# Side-chain replacements in an antibody Fv against a bacterial DUF559 domain-containing protein

Target sequence: MIEGELAYPDLSWPELRVGLEYNGEIHLLDRRTYGTEMNRIRTFQDHGWDLNILVLDDLEDPALRWKWIQWLAEKLNRRSQRAG

Starting Fv, with heavy (HC) and light (LC) chains each numbered sequentially: VH: DVQLQESGPSLVKPSQTLSLTCSVTGDSITSGSWSWIRKFPGNRLEYMGYVSYSGSTLYNPSLKSRISITRDTSKNQYYLDLNSVTTEDTATYYCANLRRNYWGQGTLVTVSA VL: DIVLTQSPATLSVTPGNSVSLSCRASQSVGFYLHWYQQKSHESPRLLIKYADIRESGIPSRFSGSGSGTDFTLSINSVETEDFGMYFCQQSFFSLSTFGGGTKLEIK

Computed backbone of the complex, before any changes:
Amino acid sequence: MIEGELAYPDLSWPELRVGLEYNGEIHLLDRRTYGTEMNRIRTFQDHGWDLNILVLDDLEDPALRWKWIQWLAEKLNRRSQRAG
Amino acid sequence: DVQLQESGPSLVKPSQTLSLTCSVTGDSITSGSWSWIRKFPGNRLEYMGYVSYSGSTLYNPSLKSRISITRDTSKNQYYLDLNSVTTEDTATYYCANLRRNYWGQGTLVTVSA
Amino acid sequence: DIVLTQSPATLSVTPGNSVSLSCRASQSVGFYLHWYQQKSHESPRLLIKYADIRESGIPSRFSGSGSGTDFTLSINSVETEDFGMYFCQQSFFSLSTFGGGTKLEIK
């Protein structure tokens, strides 16, 4: 679904090119790790993916949880309508 | 009630190291990420970098050779060191935790001979 | 790194009128785009978080919209206390960035 050596997003709908990355904490501990993540995200975006990053703290805020649900529903619904 | 307070010199000479302290009360710096941000005289904001709950750091590439952010968890403080300053480093410096929306009041540091 | 471009640089408005401020990201930031107000000699004040969630205590005349690369802050019926600088900030990537700012001034 993604070219080359890149792995799928942690939770994904490849046929619709929608994905979620789970990031339980901010663990970009050095420049090399940060640069690799930036490039991976850019590669998904260049291949037409709607990609978002779920940070563990996002789950603690009810308003943000609802926004996540609405974002995902919108992206899946829009892409499903195009596919179907 | 969480408070962040910047402290340090208000005047630093060119080529010296600018050193600031952020004292945090009401929350522990072993949780979340703790940042330094500065505002230049032209009202431009620059994100300088952070130290995380684990002690890891990430710096703005424009500053990476000059900047160091450290912490002392026993004092619940974190620090900014910016070496080899020039007059272009004159700014108001803020400590902040952006995710929690915590900001210090800011401290103006002037770099002048 | 992610560049946030705010426009216009300066916006002159008569109190009571409505305005919109633009922020464009050089790469998608999802909905991790936040808006701050900063008045002279004050710390930045968070207005809108995550594109369209108003922070507690912020007047309802402030609202946000957008996702991905294009974001808007709207102020309905501008009041005299609203004049000052407005900044967008992204937190999608670990290294955060701020936009160049829009100055809202009285016409």

Every structure and binding effect described here is a computer prediction, not a measurement.

## CDR-H2 and CDR-L1

The first variant carries HC Y53R, in CDR-H2, and is expected to make little difference. Tyr53 lies against target Glu25 and hydrogen-bonds to it. Arginine gives that up and instead forms salt bridges with target Asp57 and Glu60. Elsewhere, HC Arg99 loses contact with target Val55, and LC Tyr50 no longer rests against target Lys67. The new charge pairs seem only to compensate for what is lost, so the starting design remains the running best.

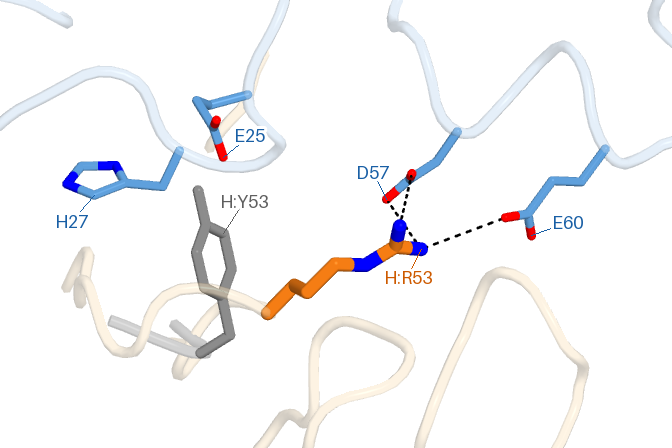
HC Y53R near target Glu25, His27, Asp57 and Glu60, with the old side chain in gray, the new one in orange and the target's residues in blue. In every panel, a dashed line is a polar contact in that particular model; only those that persist from model to model count as bonds in the text.

LC G30A, in CDR-L1, is expected to help. Glycine has no consistent contact with the target, whereas the alanine methyl group grazes target Leu51, Asn52 and Trp71. Nearby, LC Tyr32 gains a hydrogen bond to target Asn52. There are losses too: HC Arg99 parts from target Val55 and Asp58, and LC Phe31 from target Leu64. The methyl may fill a small gap, and alanine may also steady the loop by allowing fewer backbone conformations than glycine. This variant becomes the running best.

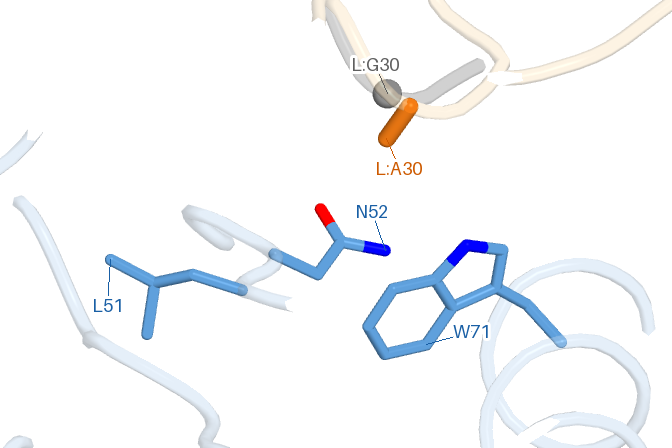
LC G30A beside target Leu51, Asn52 and Trp71.

## CDR-L3, CDR-L2 and their target contacts

Combining HC Y53L with LC F92E and L95W is expected to hurt badly. In the running best, HC Tyr53 rests on target Glu25, LC Phe92 covers target Asn52 and Ile53, and LC Leu95 lies against target Tyr34 while hydrogen-bonding to it through the backbone. The variant cannot be placed reliably on the target, so its contacts are unknown. A carboxylate is a plausible misfit on the partly hydrophobic surface under Phe92, and tryptophan may be too bulky beside Tyr34, but no single replacement can be blamed. None is kept.

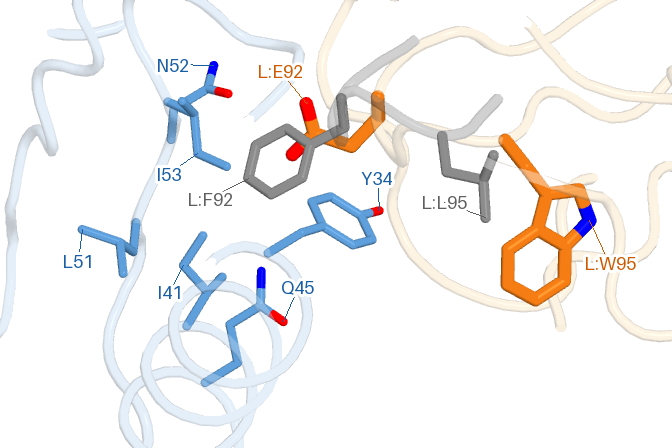
LC F92E and L95W with target Tyr34, Ile41, Gln45, Leu51, Asn52 and Ile53.

With LC D52P alone, in CDR-L2, the expected effect is a large loss. Asp52 forms a salt bridge with Lys67 on a target helix. Proline cannot supply that negative charge, and it also constrains the backbone and removes an amide hydrogen. The modelled complex is too uncertain to show which matters more. Aspartate stays.

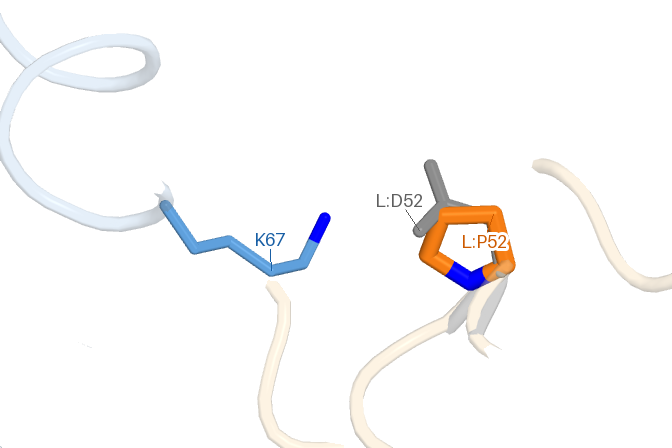
LC D52P, superimposed on the earlier design's pose, with target Lys67.

The pair LC D52S and S94D is also expected to hurt severely. Before the change, Asp52 pairs with target Lys67, and Ser94 in CDR-L3 touches target Tyr34. Afterward, no dependable binding arrangement emerges. Serine is small and polar and lacks proline's backbone constraint, so the result fits a need for the charge at LC position 52. However, an aspartate next to the target's aromatic ring could also contribute. The running best is unchanged.

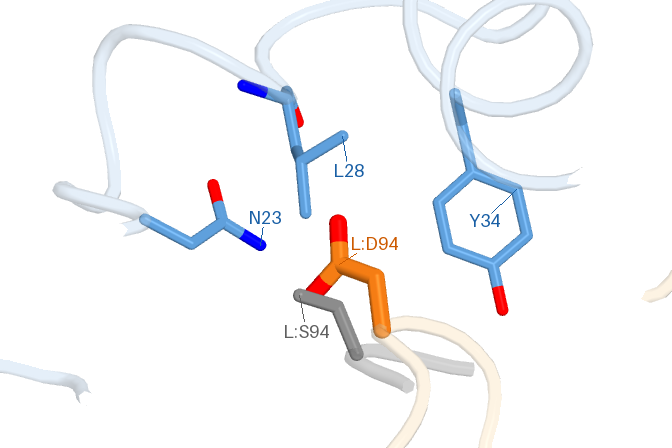
LC S94D, superimposed on the earlier design's pose, with target Asn23, Leu28 and Tyr34.

## Around target Asp58 and Leu28

Next comes LC Y32K, in CDR-L1, which is expected to help. Tyr32 lies against target Asn52 and Asp58 and hydrogen-bonds to both. Lysine forms a salt bridge with Asp58 and a hydrogen bond to the backbone of target Ile53. In addition, HC Arg99 regains target Val55 and LC Phe31 reaches target Asn52, while LC Ser94 slips off target Tyr34.

An acidic side chain next to an available strand backbone is a natural site for an ammonium group, which can engage both at once. That probably outweighs the loss of the aromatic ring. Lys32 joins Ala30 in the running best.

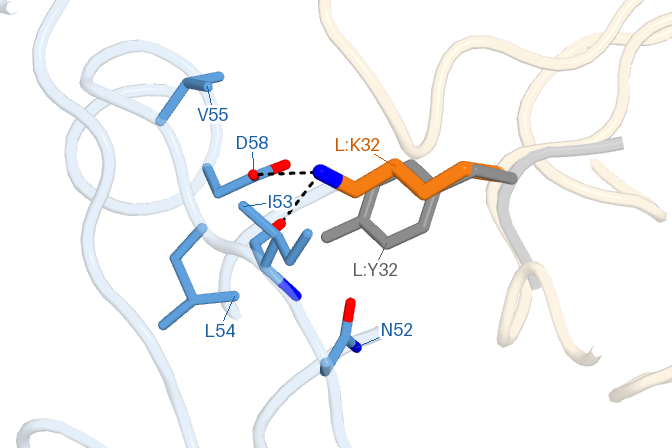
LC Y32K with target Asn52, Ile53, Leu54, Val55 and Asp58.

For HC S56D, in CDR-H2, the expected outcome is essentially neutral. Ser56 makes no lasting contact in the running best, and aspartate only brushes Leu28 in a target loop. LC Phe31 meanwhile loses its contact with target Asn52. The added charge finds no partner, which may be why it brings no benefit, and serine is retained.

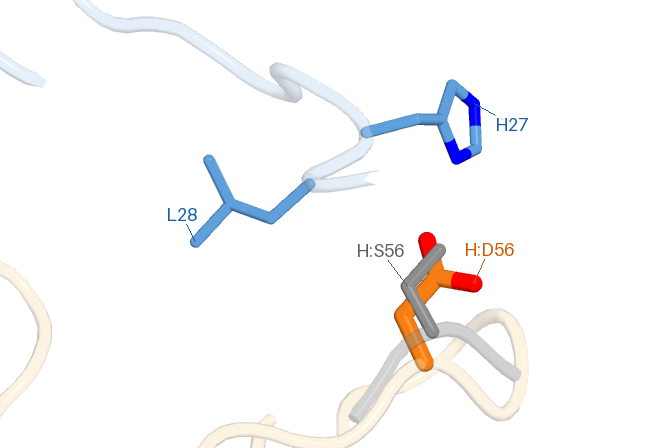
HC S56D near target His27 and Leu28.

## The light chain against target Lys67 and Ile41

Together, LC Y50A and F92S are expected to hurt greatly. Tyr50, in CDR-L2, leans on target Leu64 and makes a backbone hydrogen bond with target Lys67. Phe92 spans Ile41 on a target helix and Asn52 and Ile53 on a strand. With both rings replaced by small side chains, the Fv has no convincing placement. Lost buried surface is a likely cause, though the share of each position is unknown. Both aromatic residues stay.

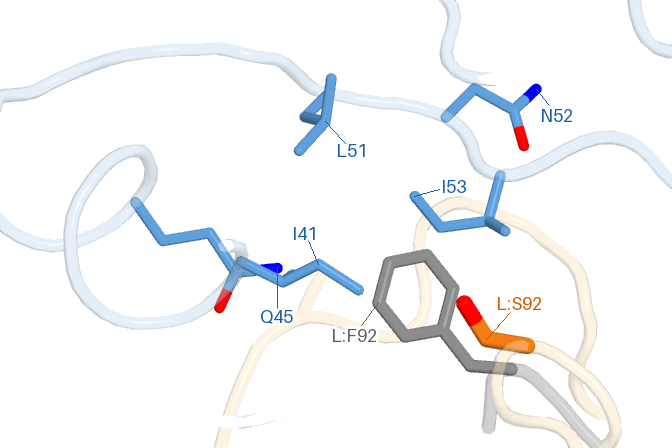
LC F92S with target Ile41, Gln45, Leu51, Asn52 and Ile53.

LC D52Y, on its own, is expected to do serious harm. The salt bridge from Asp52 to target Lys67 is no longer possible. A tyrosine ring can in principle lie along a lysine, but here the prediction settles on no trustworthy complex. Proline, serine and tyrosine differ widely in shape, yet all lack a negative charge, so the lost salt bridge is the simplest shared explanation. The serine case is weaker evidence because it came with another replacement. Asp52 is kept.

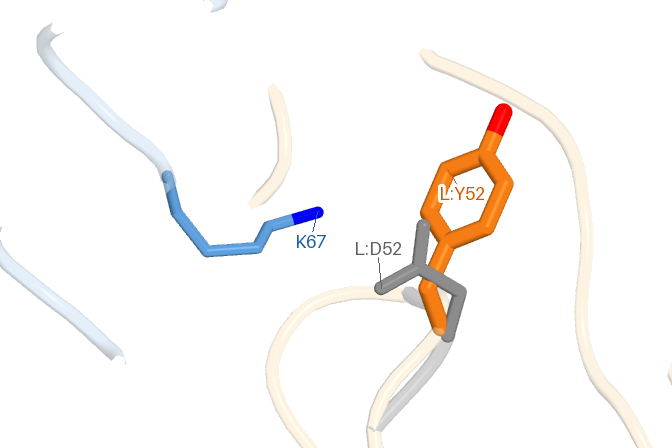
LC D52Y, superimposed on the earlier design's pose, with target Lys67.

The replacement LC F92M is expected to hurt. Methionine keeps phenylalanine's contacts with target Asn52 and Ile53 but misses Ile41. Elsewhere, LC Ile2 picks up target Met38 and LC Ser94 gains a hydrogen bond to target Asn23, which is not enough to compensate. Hydrophobicity alone seems insufficient here: a broad, rigid ring may bridge the helix and strand better than a flexible chain does. The running best keeps Phe92.

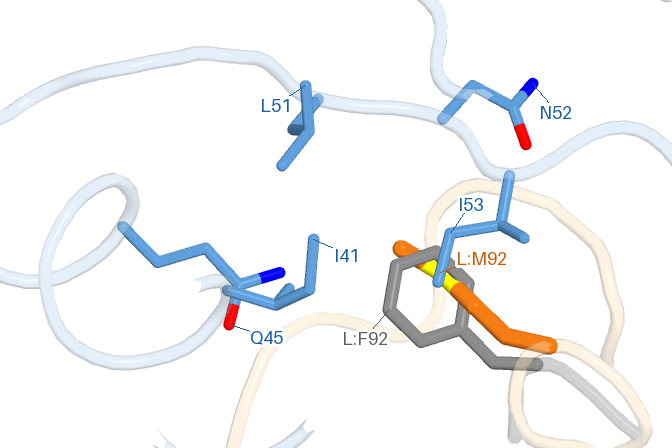
LC F92M with target Ile41, Gln45, Leu51, Asn52 and Ile53.

## CDR-L1 along target Gln45, Asn52 and Trp71

Introducing LC S28V is expected to hurt. Both serine and valine make a backbone hydrogen bond with target Gln45, so the direct contact does not explain the result. Farther away, LC Ser94 regains target Tyr34 and LC Phe92 loses target Ile41. Valine's branch next to the backbone might disturb the loop, but that is speculative. The variant is set aside.

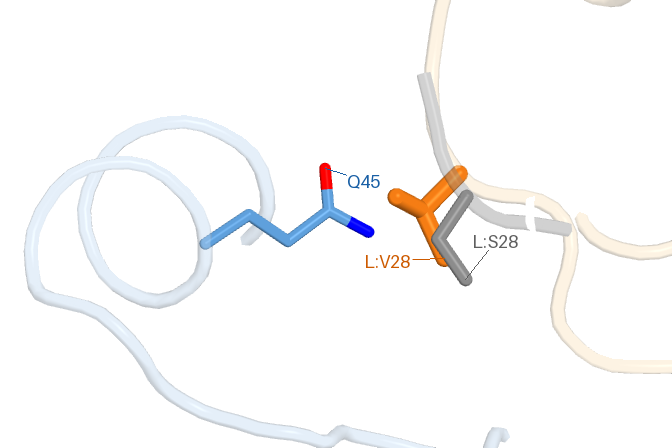
LC S28V beside target Gln45.

A variant with HC Y53K, HC L58V and LC F31W is expected to hurt. HC Tyr53 contacts target Glu25 and Ile26, while lysine holds on to nothing consistently. At HC position 58, the shorter valine touches target Leu29 in place of Tyr34. LC Trp31 keeps phenylalanine's contacts with target Asn52, Lys67, Trp68 and Trp71 and adds Leu54.

The Fv also shifts on the target. LC Gln27 and Ser28 lose their hydrogen bonds with target Gln45, and HC Arg99 leaves target Val55. The larger ring's extra contact may come at the cost of fit elsewhere, although either HC replacement could be responsible instead. None is carried forward.

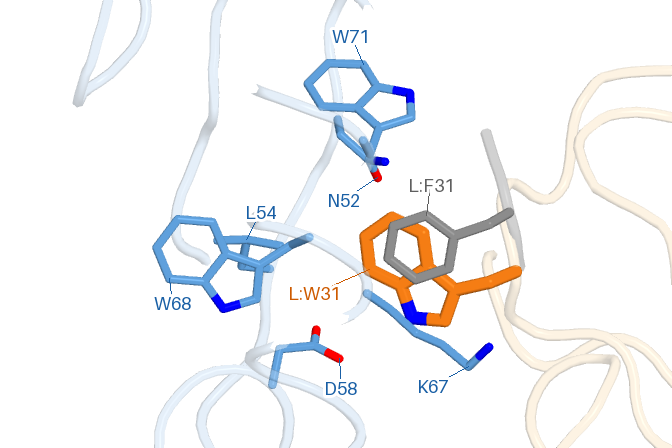
LC F31W with target Asn52, Leu54, Asp58, Lys67, Trp68 and Trp71.

For LC A30N, the prediction is that it hurts. Ala30 sits against target Asn52. Asparagine keeps that contact, reaches target Trp71 and hydrogen-bonds to the backbone of target Leu51. LC Ile2 and Ser94 gain contacts with target Met38 and Tyr34, respectively, while LC Phe93 loses target Ile53. These mostly added contacts do not account for the decline. Perhaps burying a polar amide in a tight space costs more than its hydrogen bond returns. Alanine, favored over both glycine and asparagine, stays.

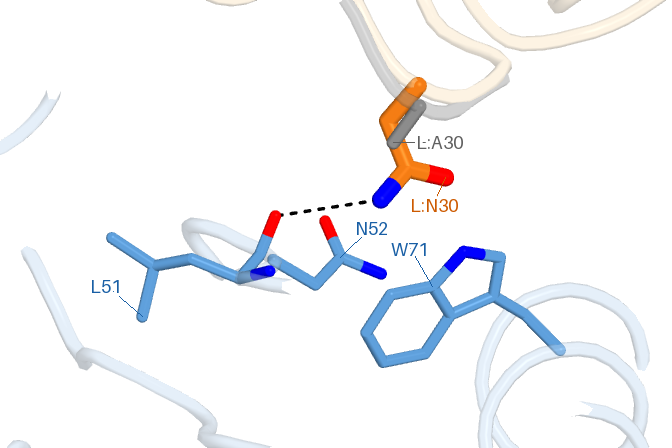
LC A30N beside target Leu51, Asn52 and Trp71.

Pairing LC F31Y with S94P is expected to help. Tyr31 preserves phenylalanine's contacts with target Asn52, Lys67, Trp68 and Trp71 and adds a hydrogen bond to Asn52. Ser94 only skims target Asn23, Leu29 and Tyr34, whereas proline nestles against Tyr34 and Met38. Its neighbor LC Phe93 loses Tyr34.

Tyrosine offers a polar group without giving up the ring's fit, and proline offers a nonpolar surface while possibly stiffening CDR-L3. Either or both could explain the gain. The two enter the running best together.

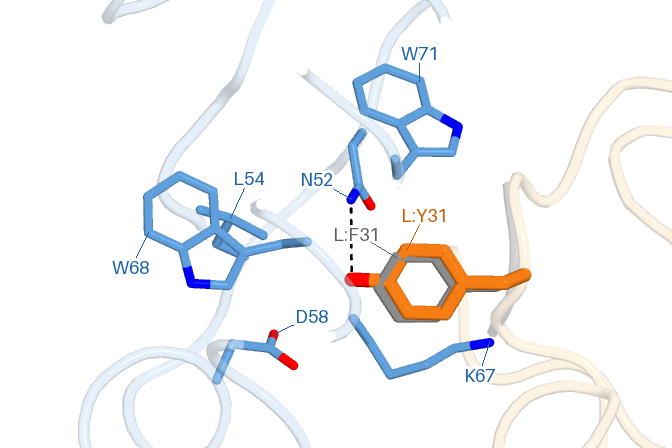
LC F31Y with target Asn52, Leu54, Asp58, Lys67, Trp68 and Trp71.

## Around target Glu25, Tyr34 and Gln45

The combination of HC S52T, LC S28L and LC L95V is expected to help. HC Ser52, in CDR-H2, has no persistent contact, but threonine reaches target Glu25. LC Leu28 maintains the backbone hydrogen bond with target Gln45. LC Val95, like the leucine before it, lies against target Tyr34 and keeps the backbone hydrogen bond there. LC Phe92 loses target Asn52.

Threonine supplies the only new contact, but it is not tested alone and cannot be given the credit. Leucine's presence in a favored variant does suggest that valine's earlier setback was not simply due to being hydrophobic. All three replacements are carried forward.

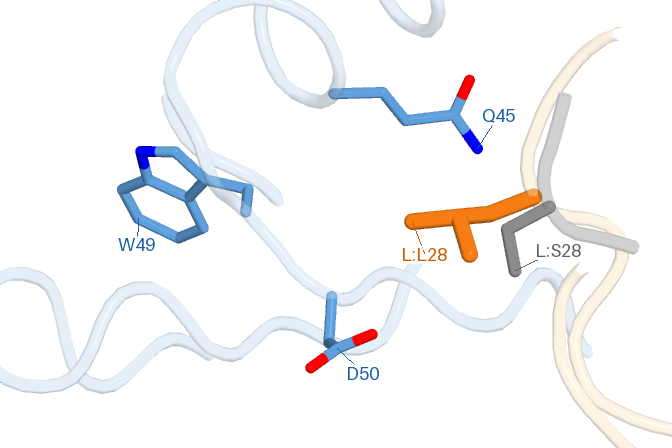
LC S28L near target Gln45, Trp49 and Asp50.

HC S33K, in CDR-H1, is expected to leave binding about where it is. Neither serine nor lysine engages the target consistently, and no salt bridge forms with nearby target Glu25. LC Phe92 and Pro94 gain contacts with target Asn52 and Met38, respectively, while HC Thr52 and Arg99 lose target Glu25 and Val55. These small rearrangements appear to cancel, and Ser33 stays.

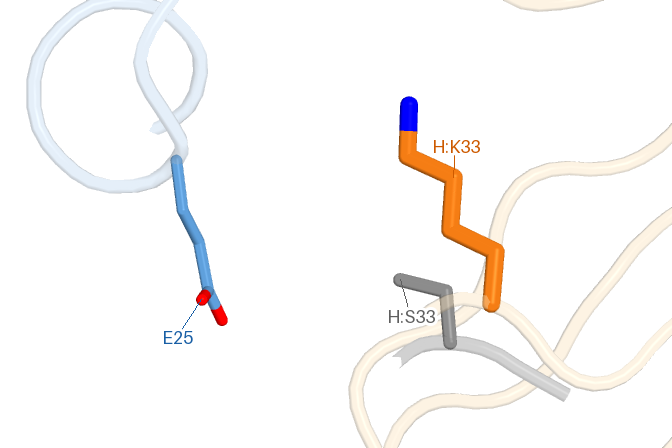
HC S33K near target Glu25.

## What the target favors

The best design overall carries HC S52T and LC S28L, G30A, F31Y, Y32K, S94P and L95V. It is predicted to be far better than the starting Fv, and its interface is modelled with confidence.

Final sequence: VH: DVQLQESGPSLVKPSQTLSLTCSVTGDSITSGSWSWIRKFPGNRLEYMGYVTYSGSTLYNPSLKSRISITRDTSKNQYYLDLNSVTTEDTATYYCANLRRNYWGQGTLVTVSA VL: DIVLTQSPATLSVTPGNSVSLSCRASQLVAYKLHWYQQKSHESPRLLIKYADIRESGIPSRFSGSGSGTDFTLSINSVETEDFGMYFCQQSFFPVSTFGGGTKLEIK

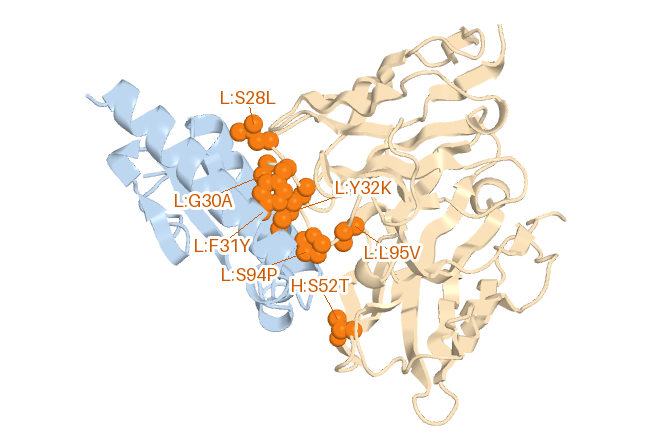
The whole final complex, with the target in pale blue, the binder in pale orange and the side chains that differ from the start as orange spheres.

The predictions favor an interface carried mainly by the light chain, with charges placed against specific partners. LC position 52 calls for aspartate opposite target Lys67. LC position 32 favors lysine, which engages both target Asp58 and the backbone of Ile53.

Around these charges, the favored side chains fit closely. Alanine at LC position 30 suits the space by target Asn52 and Trp71. Tyrosine at LC position 31 lies against target Lys67, Trp68 and Trp71 and hydrogen-bonds to Asn52. Phenylalanines at LC positions 92 and 93 cover target Ile41 and Ile53, and LC Tyr50 rests on target Leu64. LC Pro94 and Val95 flank target Tyr34, while LC Gln27 and Leu28 hydrogen-bond with target Gln45. The support for Leu28, Tyr31, Pro94, Val95 and HC Thr52 comes only from combined replacements.

The predictions argue against removing the negative charge at LC position 52, replacing the ring at LC position 92, or using asparagine at LC position 30 or valine at LC position 28. Charges added singly at HC positions 33, 53 and 56 bring no expected gain. A new hydrogen bond or salt bridge is most promising when the surrounding fit survives it.